Nanobody variants at the substrate-binding cleft of peptide deformylase

The target is a peptide deformylase from the PVC group of bacteria, an enzyme that removes the N-terminal formyl group from newly made proteins. The site is a cleft framed by helices, strands and loops, with nonpolar side chains and backbone groups inside and charged residues around the rim.

Target sequence: MKRAVTTYGDPVLRVKAEPVGAITGEIRGLAAEMLDVLRAANGLGLAAQQVGETCAMCIIEVKPEYDVSTRGGPRENPDVTMPMFMINPSIHEATGSVVREEGCLSFPEIFVPITRAEEITVTYRDLDGSNRNVRARGLLARAIQHEVDHLNGVLLVDRMPVVKRISLAGRLKRLRKETAARAKSG

Starting nanobody sequence: EVQLVESGGGLVQPGGSLRLSCAASGFSIGGSYLIHWVRRAPGKGEELVARIYAKYGDTYYADSVKGRFTISADISKNTAYLQMNSLRVEDTAVYYCARDDKTFRHIPDPVLSEHWGQGTLVTVSS

Numbering is sequential along each chain and does not follow an antibody scheme. All structures and effects on binding are computed estimates that have not been tested experimentally. Each variant is built on, and compared with, the best design so far, called the template.

1. The binder's CDR3 receives aspartate in place of His106 and methionine in place of Ile107. The histidine rests on target Leu44, and the isoleucine on target Glu102 and Leu139. Computationally, the variant binds more favorably than the starting design, and it becomes the template. Asp106 hydrogen bonds to the backbone of target Leu44, Gly45 and Gly103, while Met107 keeps the isoleucine's contacts and adds target Leu44, Ala143 and His146. Together, these interactions probably outweigh the cost of bringing Asp106 near the like charge of target Glu147.

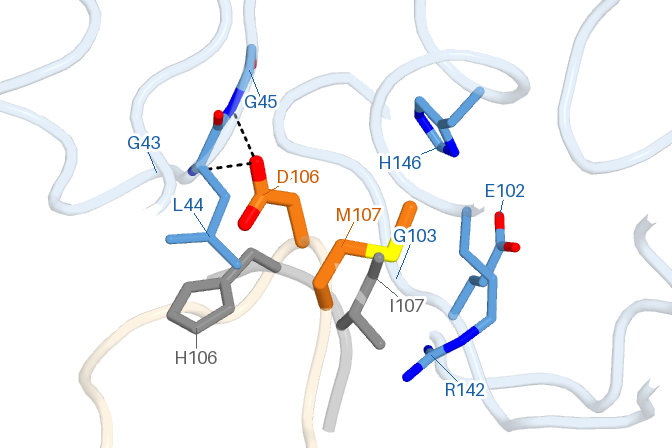
Aspartate and methionine replace binder His106 and Ile107, with old side chains gray, new ones orange and target residues, including Leu44, Gly45 and His146, blue. Dashes in these pictures mark polar contacts in a single prediction; a bond that most other predictions lack is treated as absent in the text.

2. Phenylalanine stands in place of binder Leu34 in CDR1, and methionine in place of Arg51 in CDR2. Leu34 touches target Phe111, and Arg51 forms a salt bridge with target Glu101. There is reason to expect much weaker binding, and the template is kept. Each new side chain touches the same partner as before, but methionine cannot pair with the glutamate's charge, which is the likelier source of the loss.

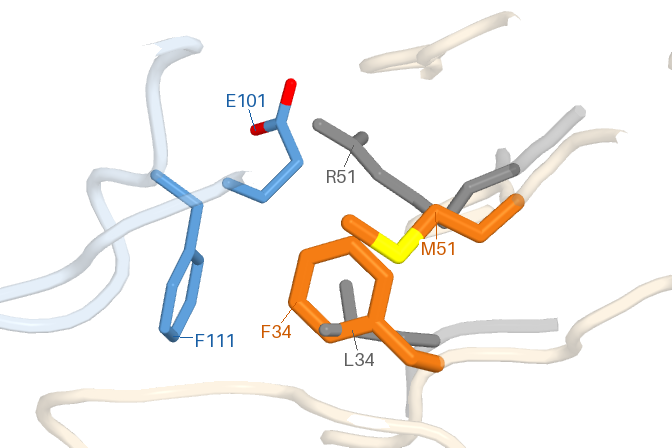
Methionine and phenylalanine replace binder Arg51 and Leu34 near target Glu101 and Phe111.

3. The binder takes aspartate in place of Gly57 in CDR2 and alanine in place of Lys102 in CDR3. Neither original residue has a persistent target contact. In the prediction, these mutations render the binder more potent at binding, and both are carried forward. Ala102 and binder Arg105 now lie against target Phe111, and binder Asp58 pairs with target Lys164, although Asp57 makes no lasting contact. Removing the long, charged lysine may let CDR3 settle onto the aromatic ring, but the mutations are not tested separately.

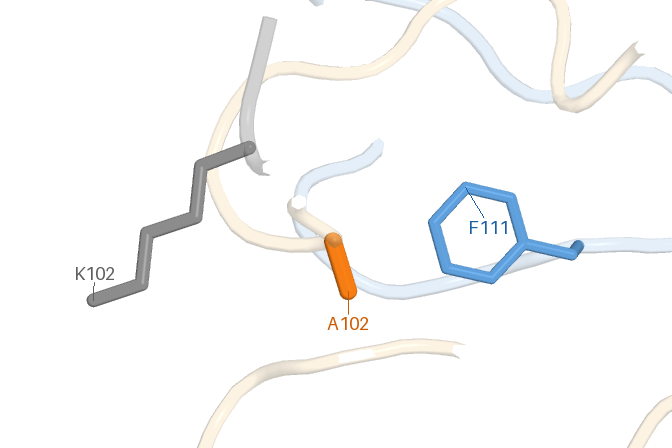
Alanine replaces binder Lys102 near target Phe111, with the old binder overlaid on the new pose.

4. This variant has glutamate in place of binder Asp58 and tyrosine in place of Asp106. Asp58 pairs with target Lys164, and Asp106 bonds to the target backbone in the cleft. With these mutations, the binder is predicted to underperform the template. Glu58 pairs with target Arg171 instead. Tyr106 keeps the main-chain bond to target Gly103 but loses those to Leu44 and Gly45, suggesting that a bulky ring suits this polar niche poorly.

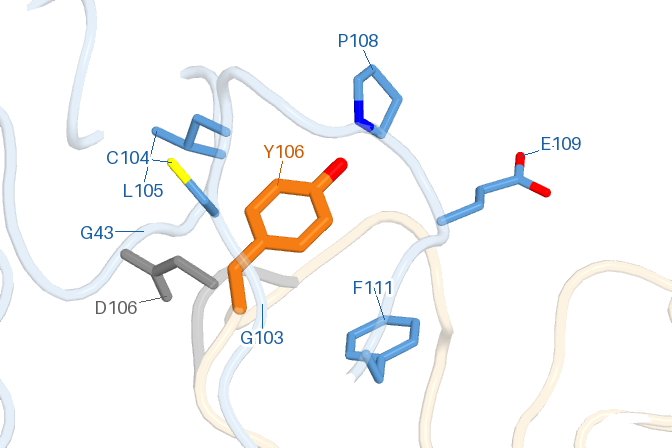
Tyrosine replaces binder Asp106 near target Gly43, Gly103, Cys104 and Leu105.

5. Tyrosine is placed at binder Phe104, a CDR3 residue that only grazes target Ala41 and Leu105. The predicted verdict is neutral, and the template is kept. Tyrosine brushes the same residues, so its hydroxyl apparently finds no useful partner.

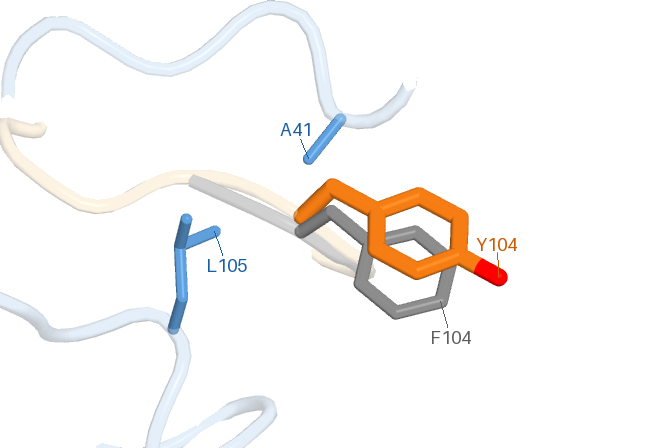
Tyrosine replaces binder Phe104 near target Ala41 and Leu105.

6. The mutation is leucine in place of binder Asp100, a CDR3 residue without sustained target contact. In the model, the complex is stabilized, and this variant becomes the template. Leu100 also stays off the target, while binder Asp106 and Val111 lose contact with target Leu105 and Val68, respectively. The contacts do not explain the gain, although an effect on loop conformation is possible.

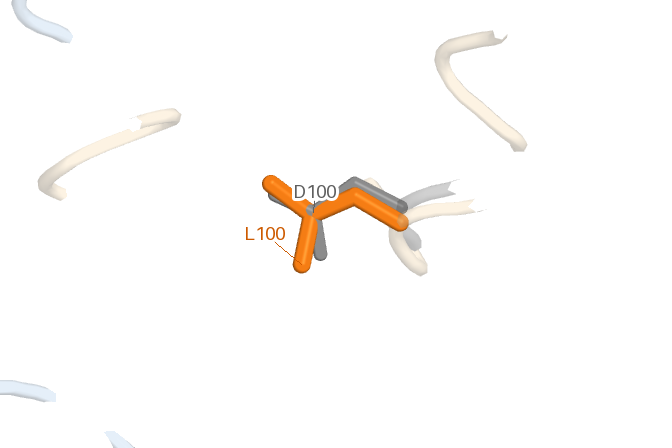
Leucine replaces binder Asp100, with no target residue near enough to be drawn.

7. The binder carries glutamate in place of Val111, a CDR3 residue lying against target Arg71. Computationally, it binds comparably to the template, and valine is retained. Glu111 forms a salt bridge with target Arg100, whose benefit may be offset by the lost packing and the cost of desolvating the charges.

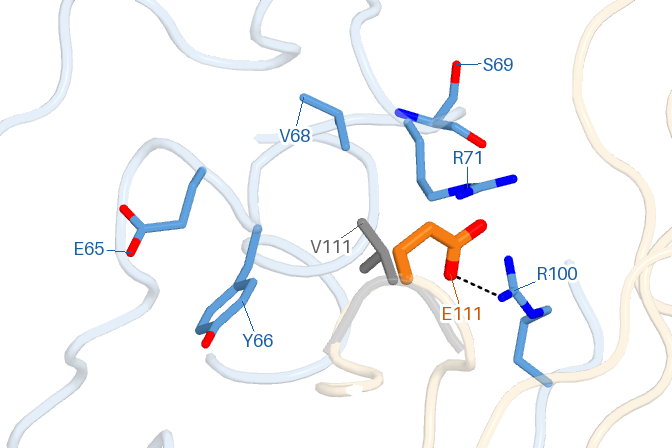
Glutamate replaces binder Val111 near target Tyr66, Val68, Arg71 and Arg100.

8. Glutamine stands in place of binder Met107, and proline in place of Val111. Met107 contacts target Leu44, Glu102, Leu139, Arg142, Ala143 and His146, while Val111 touches target Arg71. Binding is expected to be weaker, and neither mutation is kept. Gln107 retains only target Leu44 and Leu139, and Pro111 scarcely reaches the target. A polar amide probably fills the pocket less well than methionine, though proline may also constrain the loop.

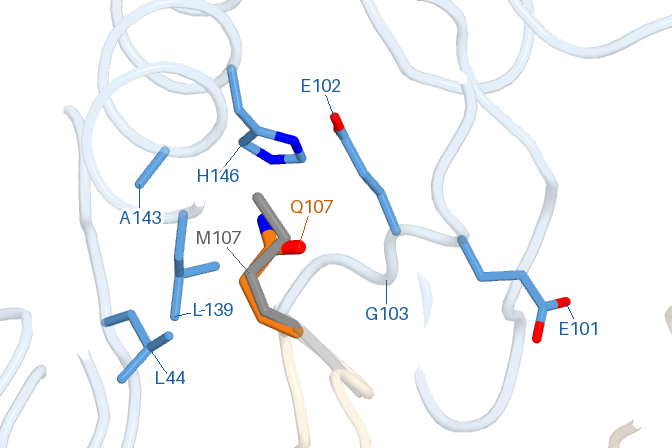
Glutamine replaces binder Met107 near target Leu44, Leu139, Ala143 and His146.

9. The binder receives tryptophan in place of Asp58 and tyrosine in place of Pro108. Asp58 pairs with target Lys164, and Pro108, in CDR3, sits against target Glu101, Glu102 and Phe111. The model suggests a far less potent binder than the template. Trp58 trades the salt bridge for contact with target Phe111, Leu168 and Arg171, and Tyr108 adds target Gly103. The binder's CDR2 tyrosines meanwhile lose packing against target Glu101 and Glu109, so the added bulk may displace its neighbors.

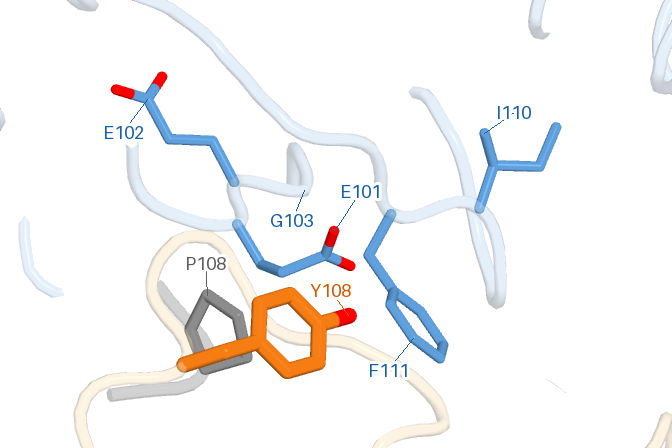
Tyrosine replaces binder Pro108 near target Glu101, Glu102, Gly103 and Phe111.

10. This variant has glycine in place of binder Arg105 and isoleucine in place of Met107. Arg105 leans on target Phe111, and Met107 spans the pocket between target Leu44 and His146. With both mutations, the binder is predicted to underperform the template. Gly105 gives up the aromatic contact for a main-chain bond to target Ala41, Ile107 touches only target Leu44, and binder Asp106 loses its bond to target Gly45. A less completely filled pocket and a more flexible loop could both contribute.

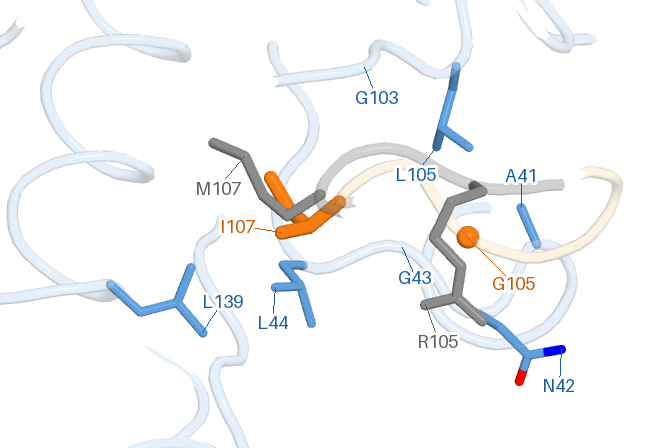
Glycine and isoleucine replace binder Arg105 and Met107 near target Ala41, Leu44 and Leu139.

11. Asparagine stands in place of binder Asp106, which bonds to the cleft's backbone, and isoleucine in place of Met107, which occupies the adjoining pocket. The predicted verdict is a loss, and the template is kept. Asn106 preserves the hydrogen bonds, but Ile107 misses target Glu102, Arg142 and His146. The shorter reach of branched isoleucine is a plausible cause, although removing the aspartate's charge may also matter.

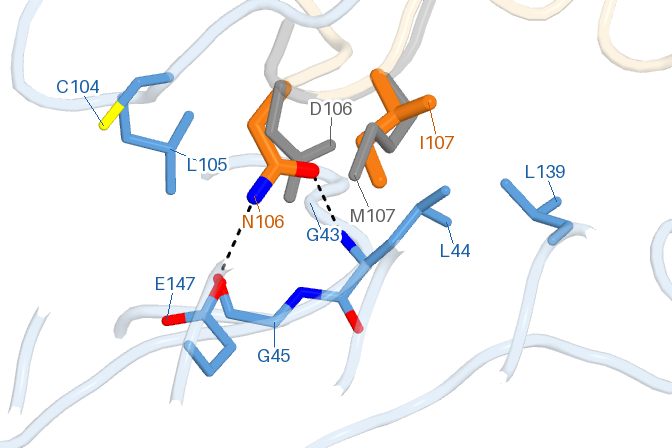
Asparagine and isoleucine replace binder Asp106 and Met107 near target Leu44, Gly45, Leu139 and Glu147.

12. The binder takes tryptophan in place of Arg51, the partner of target Glu101, and leucine in place of Ala102, which touches target Phe111. The modeled complex is strongly destabilized relative to the template. Both new side chains contact target Phe111, while binder Leu34 no longer does, and Trp51 meets target Glu101 without a salt bridge. The missing charge pair and crowding around the target's ring are likely causes.

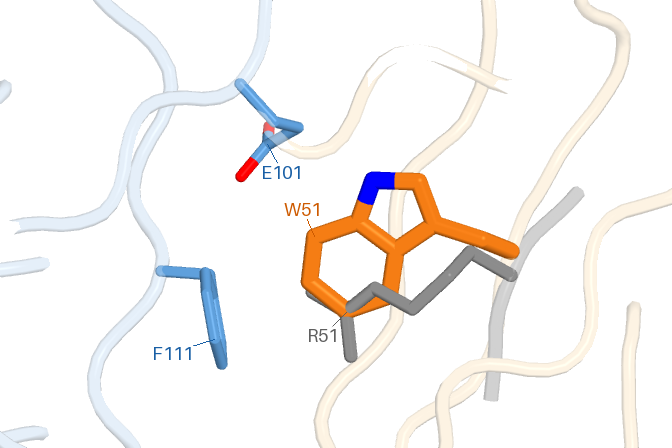
Tryptophan replaces binder Arg51 near target Glu101 and Phe111.

13. The mutations are phenylalanine in place of binder Tyr56 and threonine in place of Phe104. Tyr56, in CDR2, lies against target Glu109 and Arg171 and hydrogen bonds to the former, while Phe104 touches target Ala41. Computationally, the variant binds comparably to the template and is not adopted. Phe56 keeps the packing without the hydrogen bond, and Thr104 gains a bond to the backbone of target Ala41. The effects may be minor or may cancel.

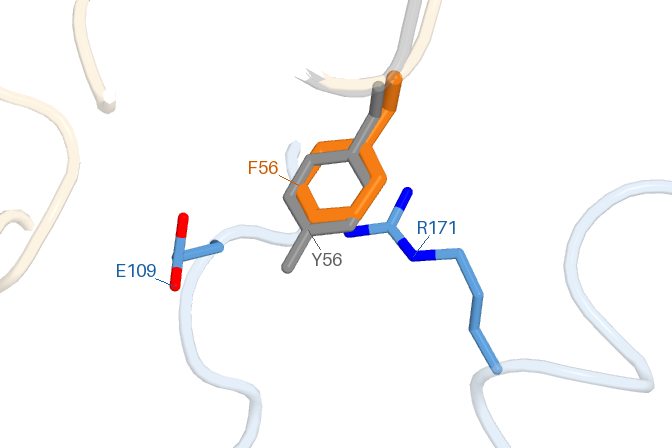
Phenylalanine replaces binder Tyr56 near target Glu109 and Arg171.

14. Alanine stands in place of binder Leu112, a CDR3 residue touching target Leu44 and Tyr66. There is reason to expect neither stronger nor weaker binding, and leucine is retained. Ala112 still meets target Tyr66, as binder Val111 now does, which may compensate for the lost contact with target Leu44.

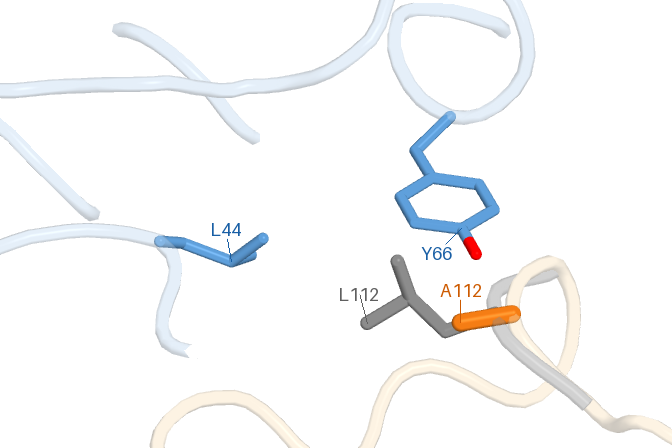
Alanine replaces binder Leu112 near target Leu44 and Tyr66.

15. The binder carries tyrosine in place of Arg51, which pairs with target Glu101, and phenylalanine in place of Arg105, which rests on target Phe111. These mutations are predicted to render it far less potent at binding than the template. Tyr51 hydrogen bonds to target Glu101, while Phe105 only skims target Asn42 and Phe111. A neutral hydrogen bond appears to be a poor substitute for the salt bridge, though reduced packing at position 105 may add to the loss.

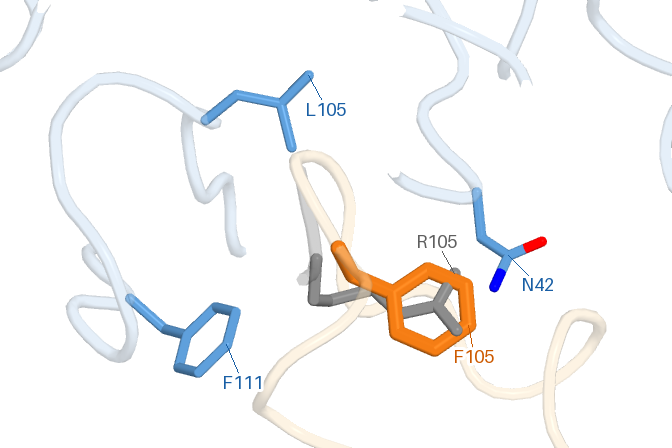
Phenylalanine replaces binder Arg105 near target Asn42, Leu105 and Phe111.

16. This variant has tyrosine in place of binder Lys55, a CDR2 residue that forms a salt bridge with target Glu109. With this mutation, the binder is predicted to match the template, which is kept. Tyr55 makes no lasting target contact, suggesting that this particular salt bridge contributes little.

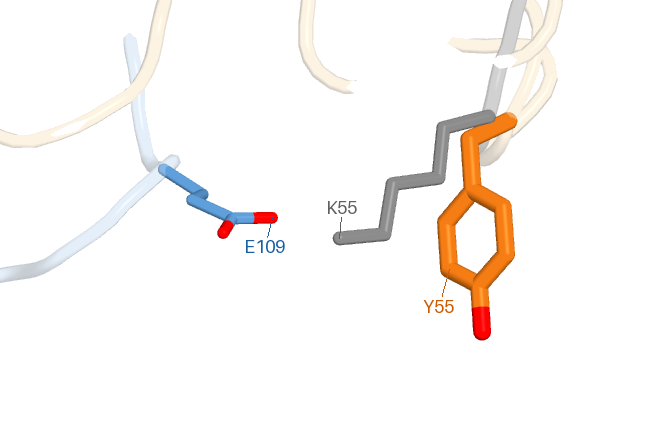
Tyrosine replaces binder Lys55 near target Glu109.

17. Histidine stands in place of binder Tyr56, which contacts target Glu109 and Arg171. The predicted verdict is neutral, and tyrosine is retained. His56 hydrogen bonds to both target residues and packs against the arginine, so the smaller polar ring seems to serve about equally well.

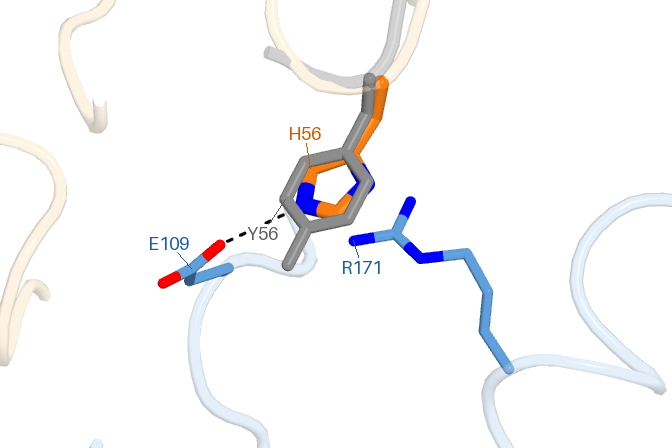
Histidine replaces binder Tyr56 near target Glu109 and Arg171.

18. The binder receives methionine in place of Asp106, which bonds to the cleft's backbone, and leucine in place of Val111, which touches target Arg71. The modeled complex is destabilized relative to the template. Met106 reaches target Ala143 and His146 but forfeits the bonds to target Leu44 and Gly45. Leu111 shifts to target Val68, Ser69 and Thr70, and binder Asp109 loses its salt bridge with target Arg142. The new packing apparently fails to repay the lost polar interactions.

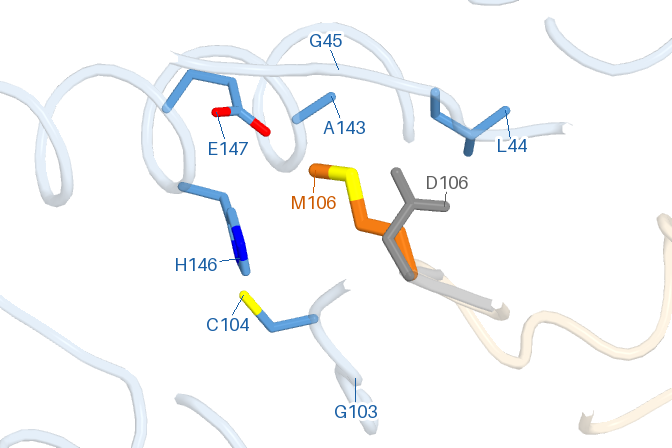
Methionine replaces binder Asp106 near target Leu44, Gly45, Ala143 and His146.

The best design overall is variant 6, which differs from the start by Asp57, Leu100, Ala102, Asp106 and Met107. It is predicted to bind far better than the starting nanobody, and its interface is modeled with confidence.

Final sequence: EVQLVESGGGLVQPGGSLRLSCAASGFSIGGSYLIHWVRRAPGKGEELVARIYAKYDDTYYADSVKGRFTISADISKNTAYLQMNSLRVEDTAVYYCARLDATFRDMPDPVLSEHWGQGTLVTVSS

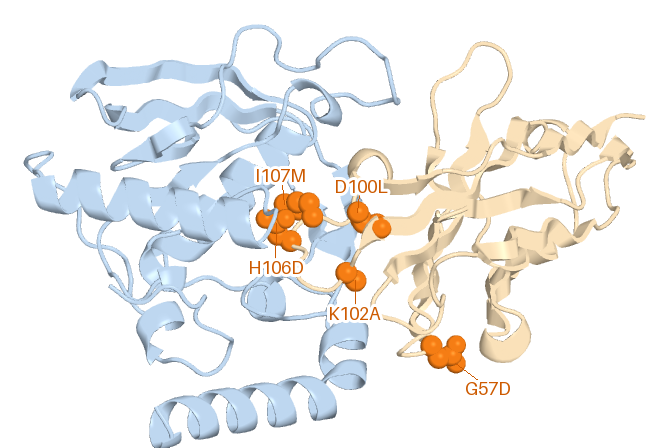
The final complex is shown with the target pale blue, the binder pale orange and the side chains that differ from the start as orange spheres.

The predictions favor a binder whose CDR3 places a small hydrogen-bond acceptor, Asp106, against the backbone of target Leu44 and Gly45, and a long, flexible, nonpolar side chain, Met107, among target Leu44, Leu139, Ala143 and His146. In CDR2 they favor the positive charge of Arg51 opposite target Glu101, since every variant lacking it fares much worse. These preferences are inferred from paired mutations. Around target Phe111, the favored binder has the modestly sized Leu34, Ala102 and Pro108, together with Arg105. Leucine is preferred to aspartate at binder position 100 despite making no steady contact.

Binder positions 55, 56, 104, 111 and 112 tolerate the substitutions tested in the neutral variants, without predicted gain. The models argue against neutral residues at binder position 51, large residues at 106, branched or polar replacements at 107, and added bulk around target Glu101 and Phe111.